An exposed phenylalanine on a β-strand is the most distinctive residue of this site on translation initiation factor IF-2 from Pseudomonadota. The binder facing it is a helical minibinder of 76 residues.

Target sequence: MSGMLSPERRETFLGNAEILEIFNITKVGKVAGCRVIEGSVERGAQVRLIRDNVVIHEGKLGTLKRFKDDVKEVHAGQECGMNFENYQDMRAGDVIECFRVEEIARTL

Starting binder: GPEYDRVLAAQLGWLDRARERITDPELRAEFDALRARFEREAERGRPSGAVPLLEAFFGEVQDAVRELIERNRRLQ

That phenylalanine, target F23, touches F38 and E41 of the binder's helix 2 and F57 of its helix 3. Helix 3 also runs across neighbouring strands to the target loop bearing F67. All structures here are predictions, and each effect on binding is judged by computation from the modelled interface, with nothing measured. Each step is compared with the parent sequence, meaning the best design up to that point.

## Step 1: E60Q

Binder E60, in helix 3, lies against target V31 and K65 and hydrogen-bonds to T63. With glutamine here, the design ranks worse. The variant cannot be placed reliably on the target, so any reason is tentative: the amide may give up attraction to K65 while adding no nonpolar surface in return.

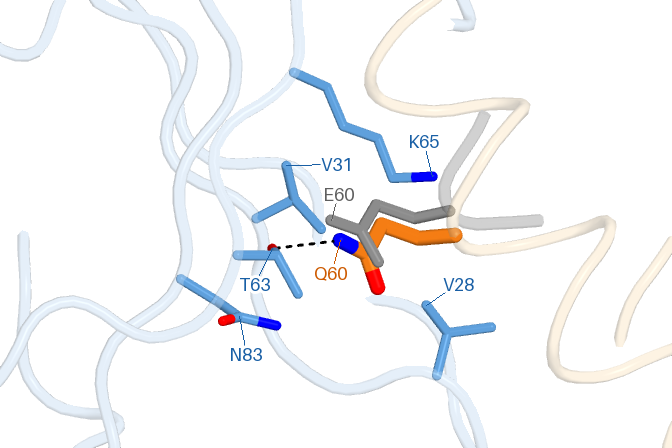
E60Q near target V31, T63 and K65, with the old side chain gray, the new one orange and target residues blue. The close-ups each come from a single predicted structure, whose polar contacts are dashed; the description keeps to bonds found in a majority of the models.

## Step 2: F38L

The ring of binder F38 rests on target F23. Exchanging it for leucine brings a predicted loss, and no dependable binding geometry emerges. Leucine is still hydrophobic, but probably reproduces the contact between two rings poorly.

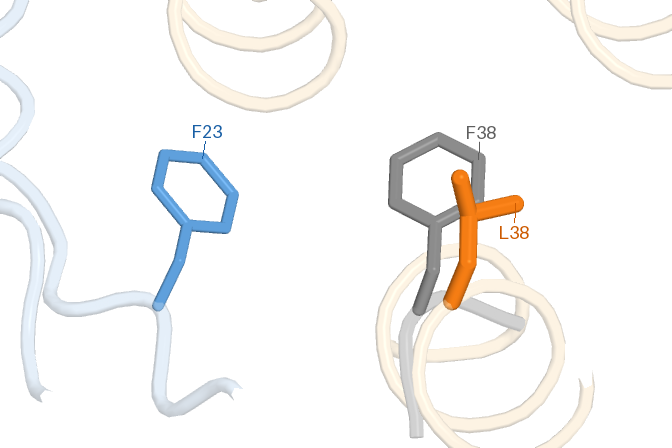
F38L beside target F23.

## Step 3: A42E

Glutamate replaces binder A42, a helix 2 residue with no consistent target contact. Computed binding goes down, and the arrangement of the complex becomes uncertain. Since the position is near target F23, the cost may come from forcing a charged group against a nonpolar ring.

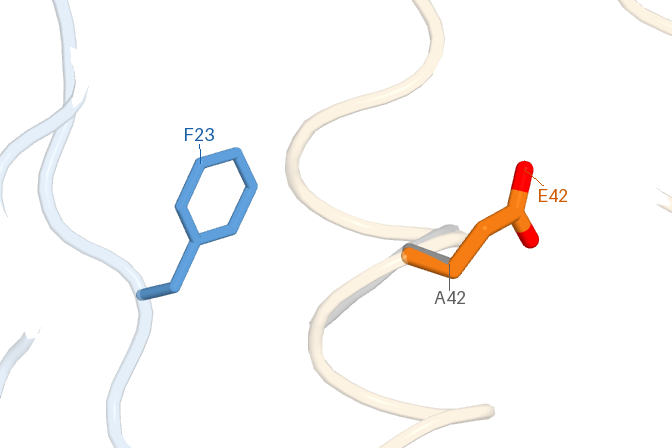
A42E shown with target F23.

## Step 4: A56Y

Binder A56, in helix 3, shares a backbone-to-backbone hydrogen bond with target F67. The tyrosine variant ranks worse and has no trustworthy docked position. Where two backbones approach this closely, there is probably little room for a large ring.

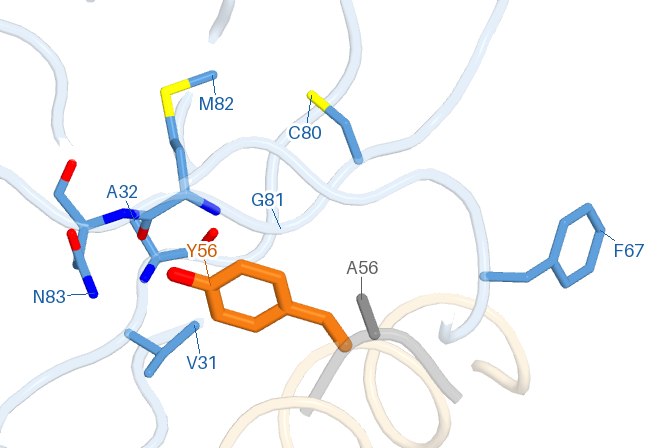
A56Y laid onto the earlier design's pose, near target V31, F67, C80 and G81.

## Step 5: E60F

Phenylalanine now replaces binder E60, the glutamate touching target V31, T63 and K65. The predicted gain is large. The ring keeps those neighbours and also reaches target G81, M82 and N83. Elsewhere, binder S48 gains a hydrogen bond to target E21, while A56 loses its backbone bond to target F67.

This patch appears to suit a broad nonpolar face, which can cover valine, the threonine methyl group and the hydrocarbon part of lysine. Given the result with glutamine, removing the charge alone is an unlikely explanation. E60F enters the parent sequence.

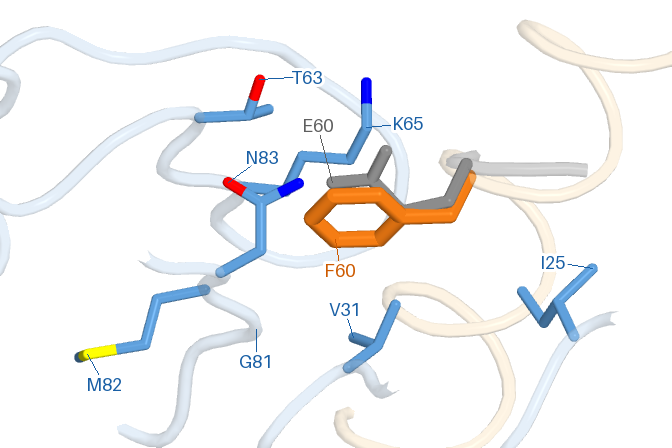
E60F among target V31, T63, K65, G81, M82 and N83.

## Step 6: F57W

Binder F57, which leans on target F23, is enlarged to tryptophan. The modelled interface deteriorates. The indole touches both F23 and E21 of the target, but the hydrogen bond from binder S48 to E21 disappears, suggesting that the extra bulk disturbs this neighbouring pair.

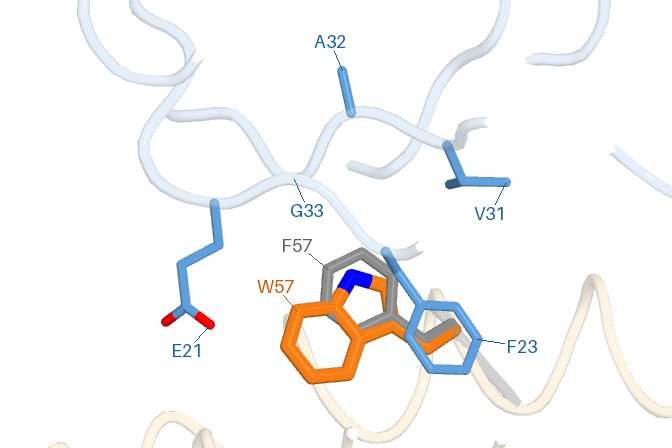
F57W with target E21, F23, V31 and G33.

## Step 7: L53N

Binder L53 nestles among target L20, E21, G33 and E79. Asparagine, similar in size but polar, ranks far worse. It hydrogen-bonds to E21 and still touches G33, but contact with L20 and E79 is lost, as is the bond from binder S48 to E21. A new hydrogen bond apparently cannot repay the loss of well-fitted hydrophobic packing.

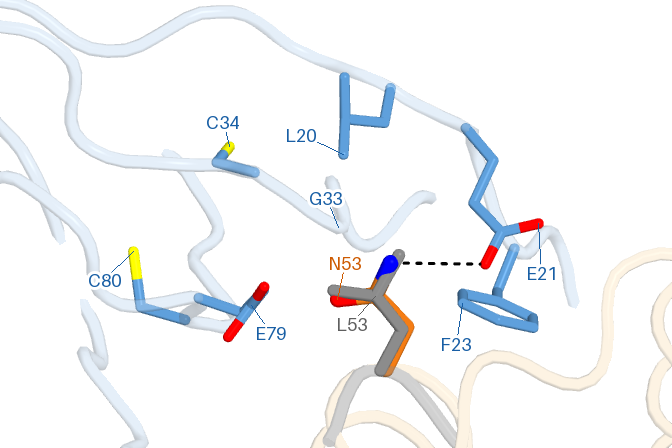
L53N surrounded by target L20, E21, G33 and E79.

## Step 8: E55Y

Tyrosine takes the place of binder E55, which lies against target F67. The result is a predicted loss. Tyrosine touches the same residue, so the contacts leave the difference unexplained.

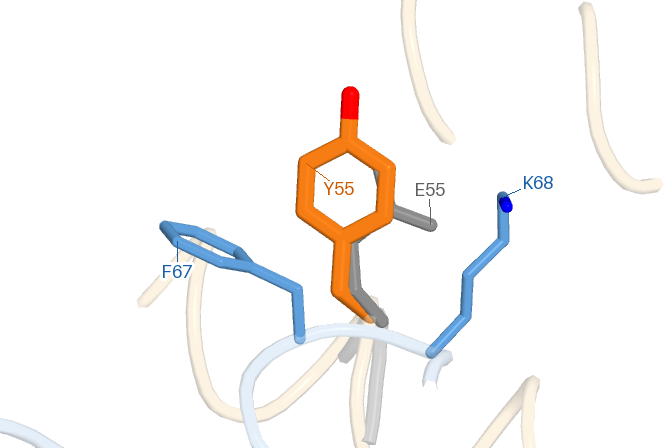
E55Y next to target F67 and K68.

## Step 9: A56Q

In the current parent sequence, binder A56 only grazes target K65, F67, K68, C80 and G81. When it becomes glutamine, computed binding goes down sharply, leaving no credible model of the complex. As with tyrosine, crowding is the likely cause: light contact need not mean spare room.

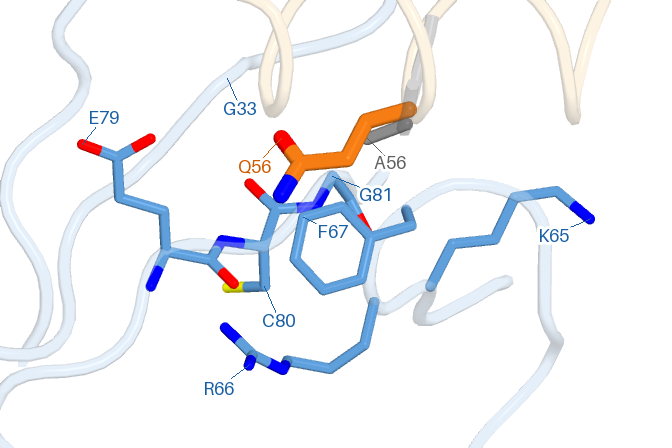
A56Q facing target K65, F67, C80 and G81.

## Step 10: P52I

Binder P52, early in helix 3, meets target F67 and E79. Isoleucine here produces a large predicted loss. It keeps both partners, but binder L53 loses contact with target E21, while binder F60 and V61 reach target V28 and I25, respectively. These scattered effects suggest that the helix shifts, and that proline's constrained backbone helps to seat it.

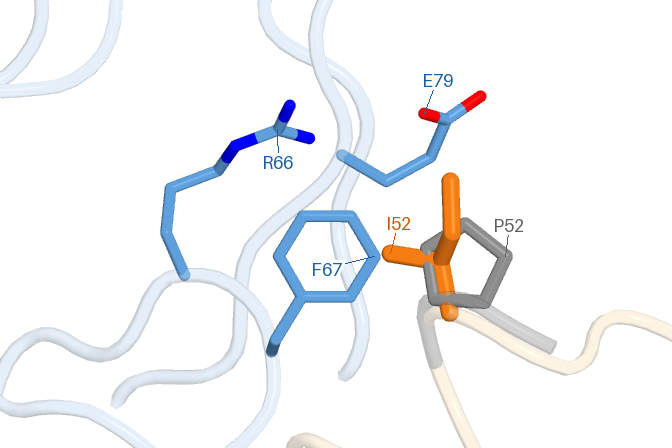
P52I with target R66, F67 and E79.

## Step 11: A50N

Binder A50 sits in the loop before helix 3, without a stable target partner. The asparagine variant ranks better. Its side chain just brushes target L20, E21, R35 and E79. An amide may suit this largely charged rim, although such faint contacts do not establish a reason. A50N is carried forward alongside E60F.

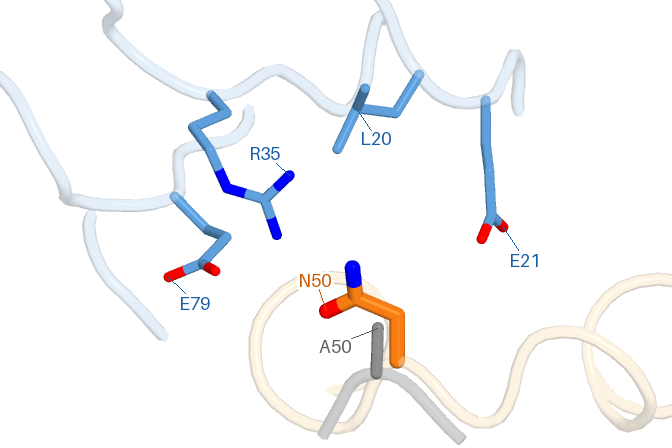
A50N near target L20, E21, R35 and E79.

## Step 12: A56M

Methionine replaces binder A56, which still skims target K65, F67, K68, C80 and G81. The modelled interface deteriorates markedly. Methionine contacts target F23 and G81, and binder F57 picks up target I25. Meanwhile, binder F38, R37 and S48 lose their respective contacts with target F23, I25 and E21. Aromatic, polar and flexible nonpolar replacements have all ranked below alanine, which points to size as the problem.

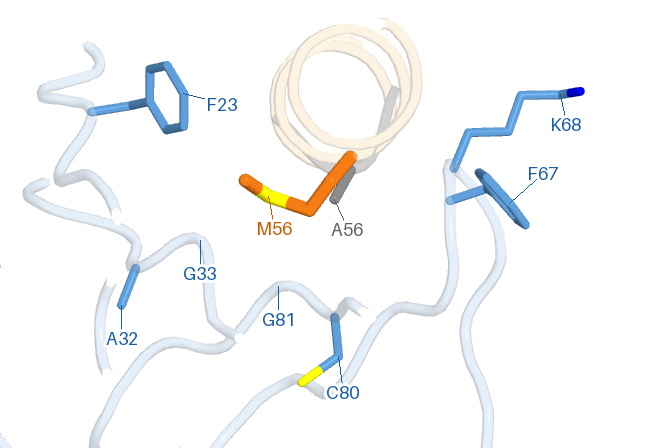
A56M shown with target F23, F67, C80 and G81.

## Step 13: F57T

Binder F57, now spanning target E21, F23, V31 and G33, shrinks to threonine. Computed binding is essentially unchanged. Threonine touches target F23 and I25, and its neighbours adjust: binder L53 gains contact with F23 as F38 loses it, while binder R37 reaches target T26 and E41 reaches I25. This repacking may offset the missing ring. The parent sequence keeps F57.

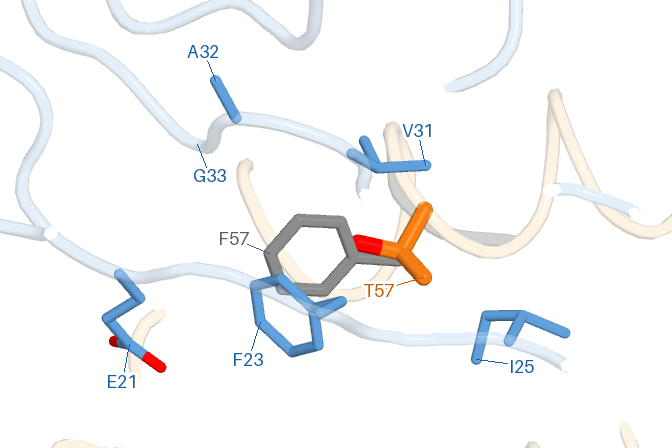
F57T beside target E21, F23, I25, V31 and G33.

## Step 14: D63W

Binder D63 forms a salt bridge with target K65, but also sits near the like-charged target D70. With tryptophan in its place, the design ranks far worse, and its position on the target is unresolved. Losing the ion pair and adding bulk plausibly cost more than any relief from repulsion.

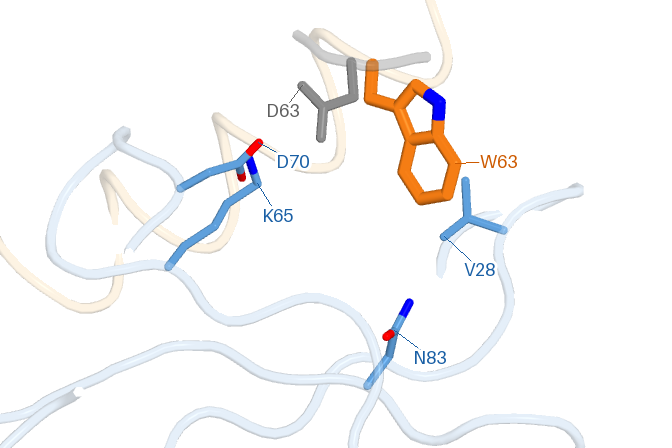
D63W near target V28, K65, D70 and N83.

## Step 15: R37S

Binder R37, in helix 2, lies along target N24 and I25 and hydrogen-bonds to the N24 backbone. On shortening it to serine, the modelled interface improves. Serine contacts target I25 and T26, hydrogen-bonding to both the backbone and the side chain of T26. Binder L54 also gains contact with target F23, and V61 with target I25. The smaller residue probably lets the helices settle closer to this edge of the site. R37S joins the parent sequence.

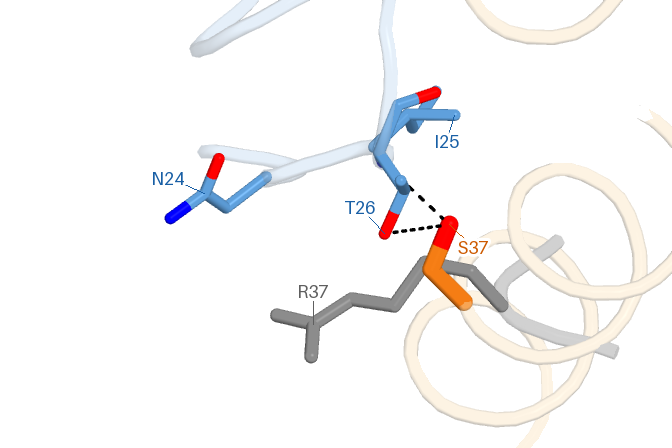
R37S alongside target N24, I25 and T26.

## Step 16: L68R

Arginine replaces binder L68, which lies farther along helix 3 and makes no lasting target contact. The variant ranks about level with the parent sequence. Arginine reaches target K27, but contact between two positive side chains may offer little net benefit. L68 is retained.

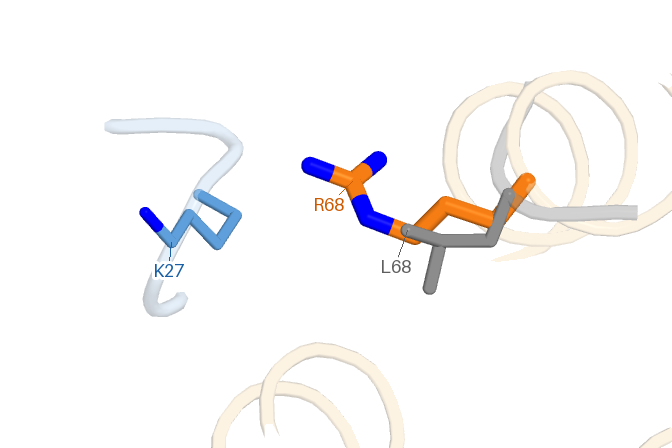
L68R beside target K27.

## What the predictions favor

The best design overall is R37S+A50N+E60F, which ranks far better than the start and has a confidently predicted interface.

Final binder: GPEYDRVLAAQLGWLDRARERITDPELRAEFDALRASFEREAERGRPSGNVPLLEAFFGFVQDAVRELIERNRRLQ

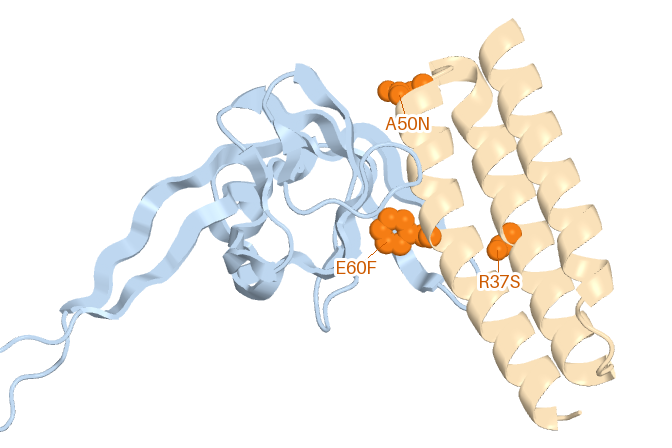
The whole final complex, with the target pale blue, the binder pale orange and the side chains that differ from the start as orange spheres.

The predictions favor a nonpolar face on binder helix 3, with phenylalanine at 60 covering the patch around target V31, T63 and G81, and leucine at 53 against target L20 and G33. Proline is preferred to isoleucine at 52, and position 56 is best kept small. Around target F23, binder position 38 favors phenylalanine over leucine, while 57 accepts either phenylalanine or threonine.

At the edges, the models prefer polar binder residues: serine at 37 to hydrogen-bond with target T26, asparagine at 50 by the charged rim, glutamate at 55, and aspartate at 63 to pair with target K65. They argue against any bulky residue at 56, tryptophan at 57 or 63, tyrosine at 55, glutamate at 42, and a polar amide at 53 or 60.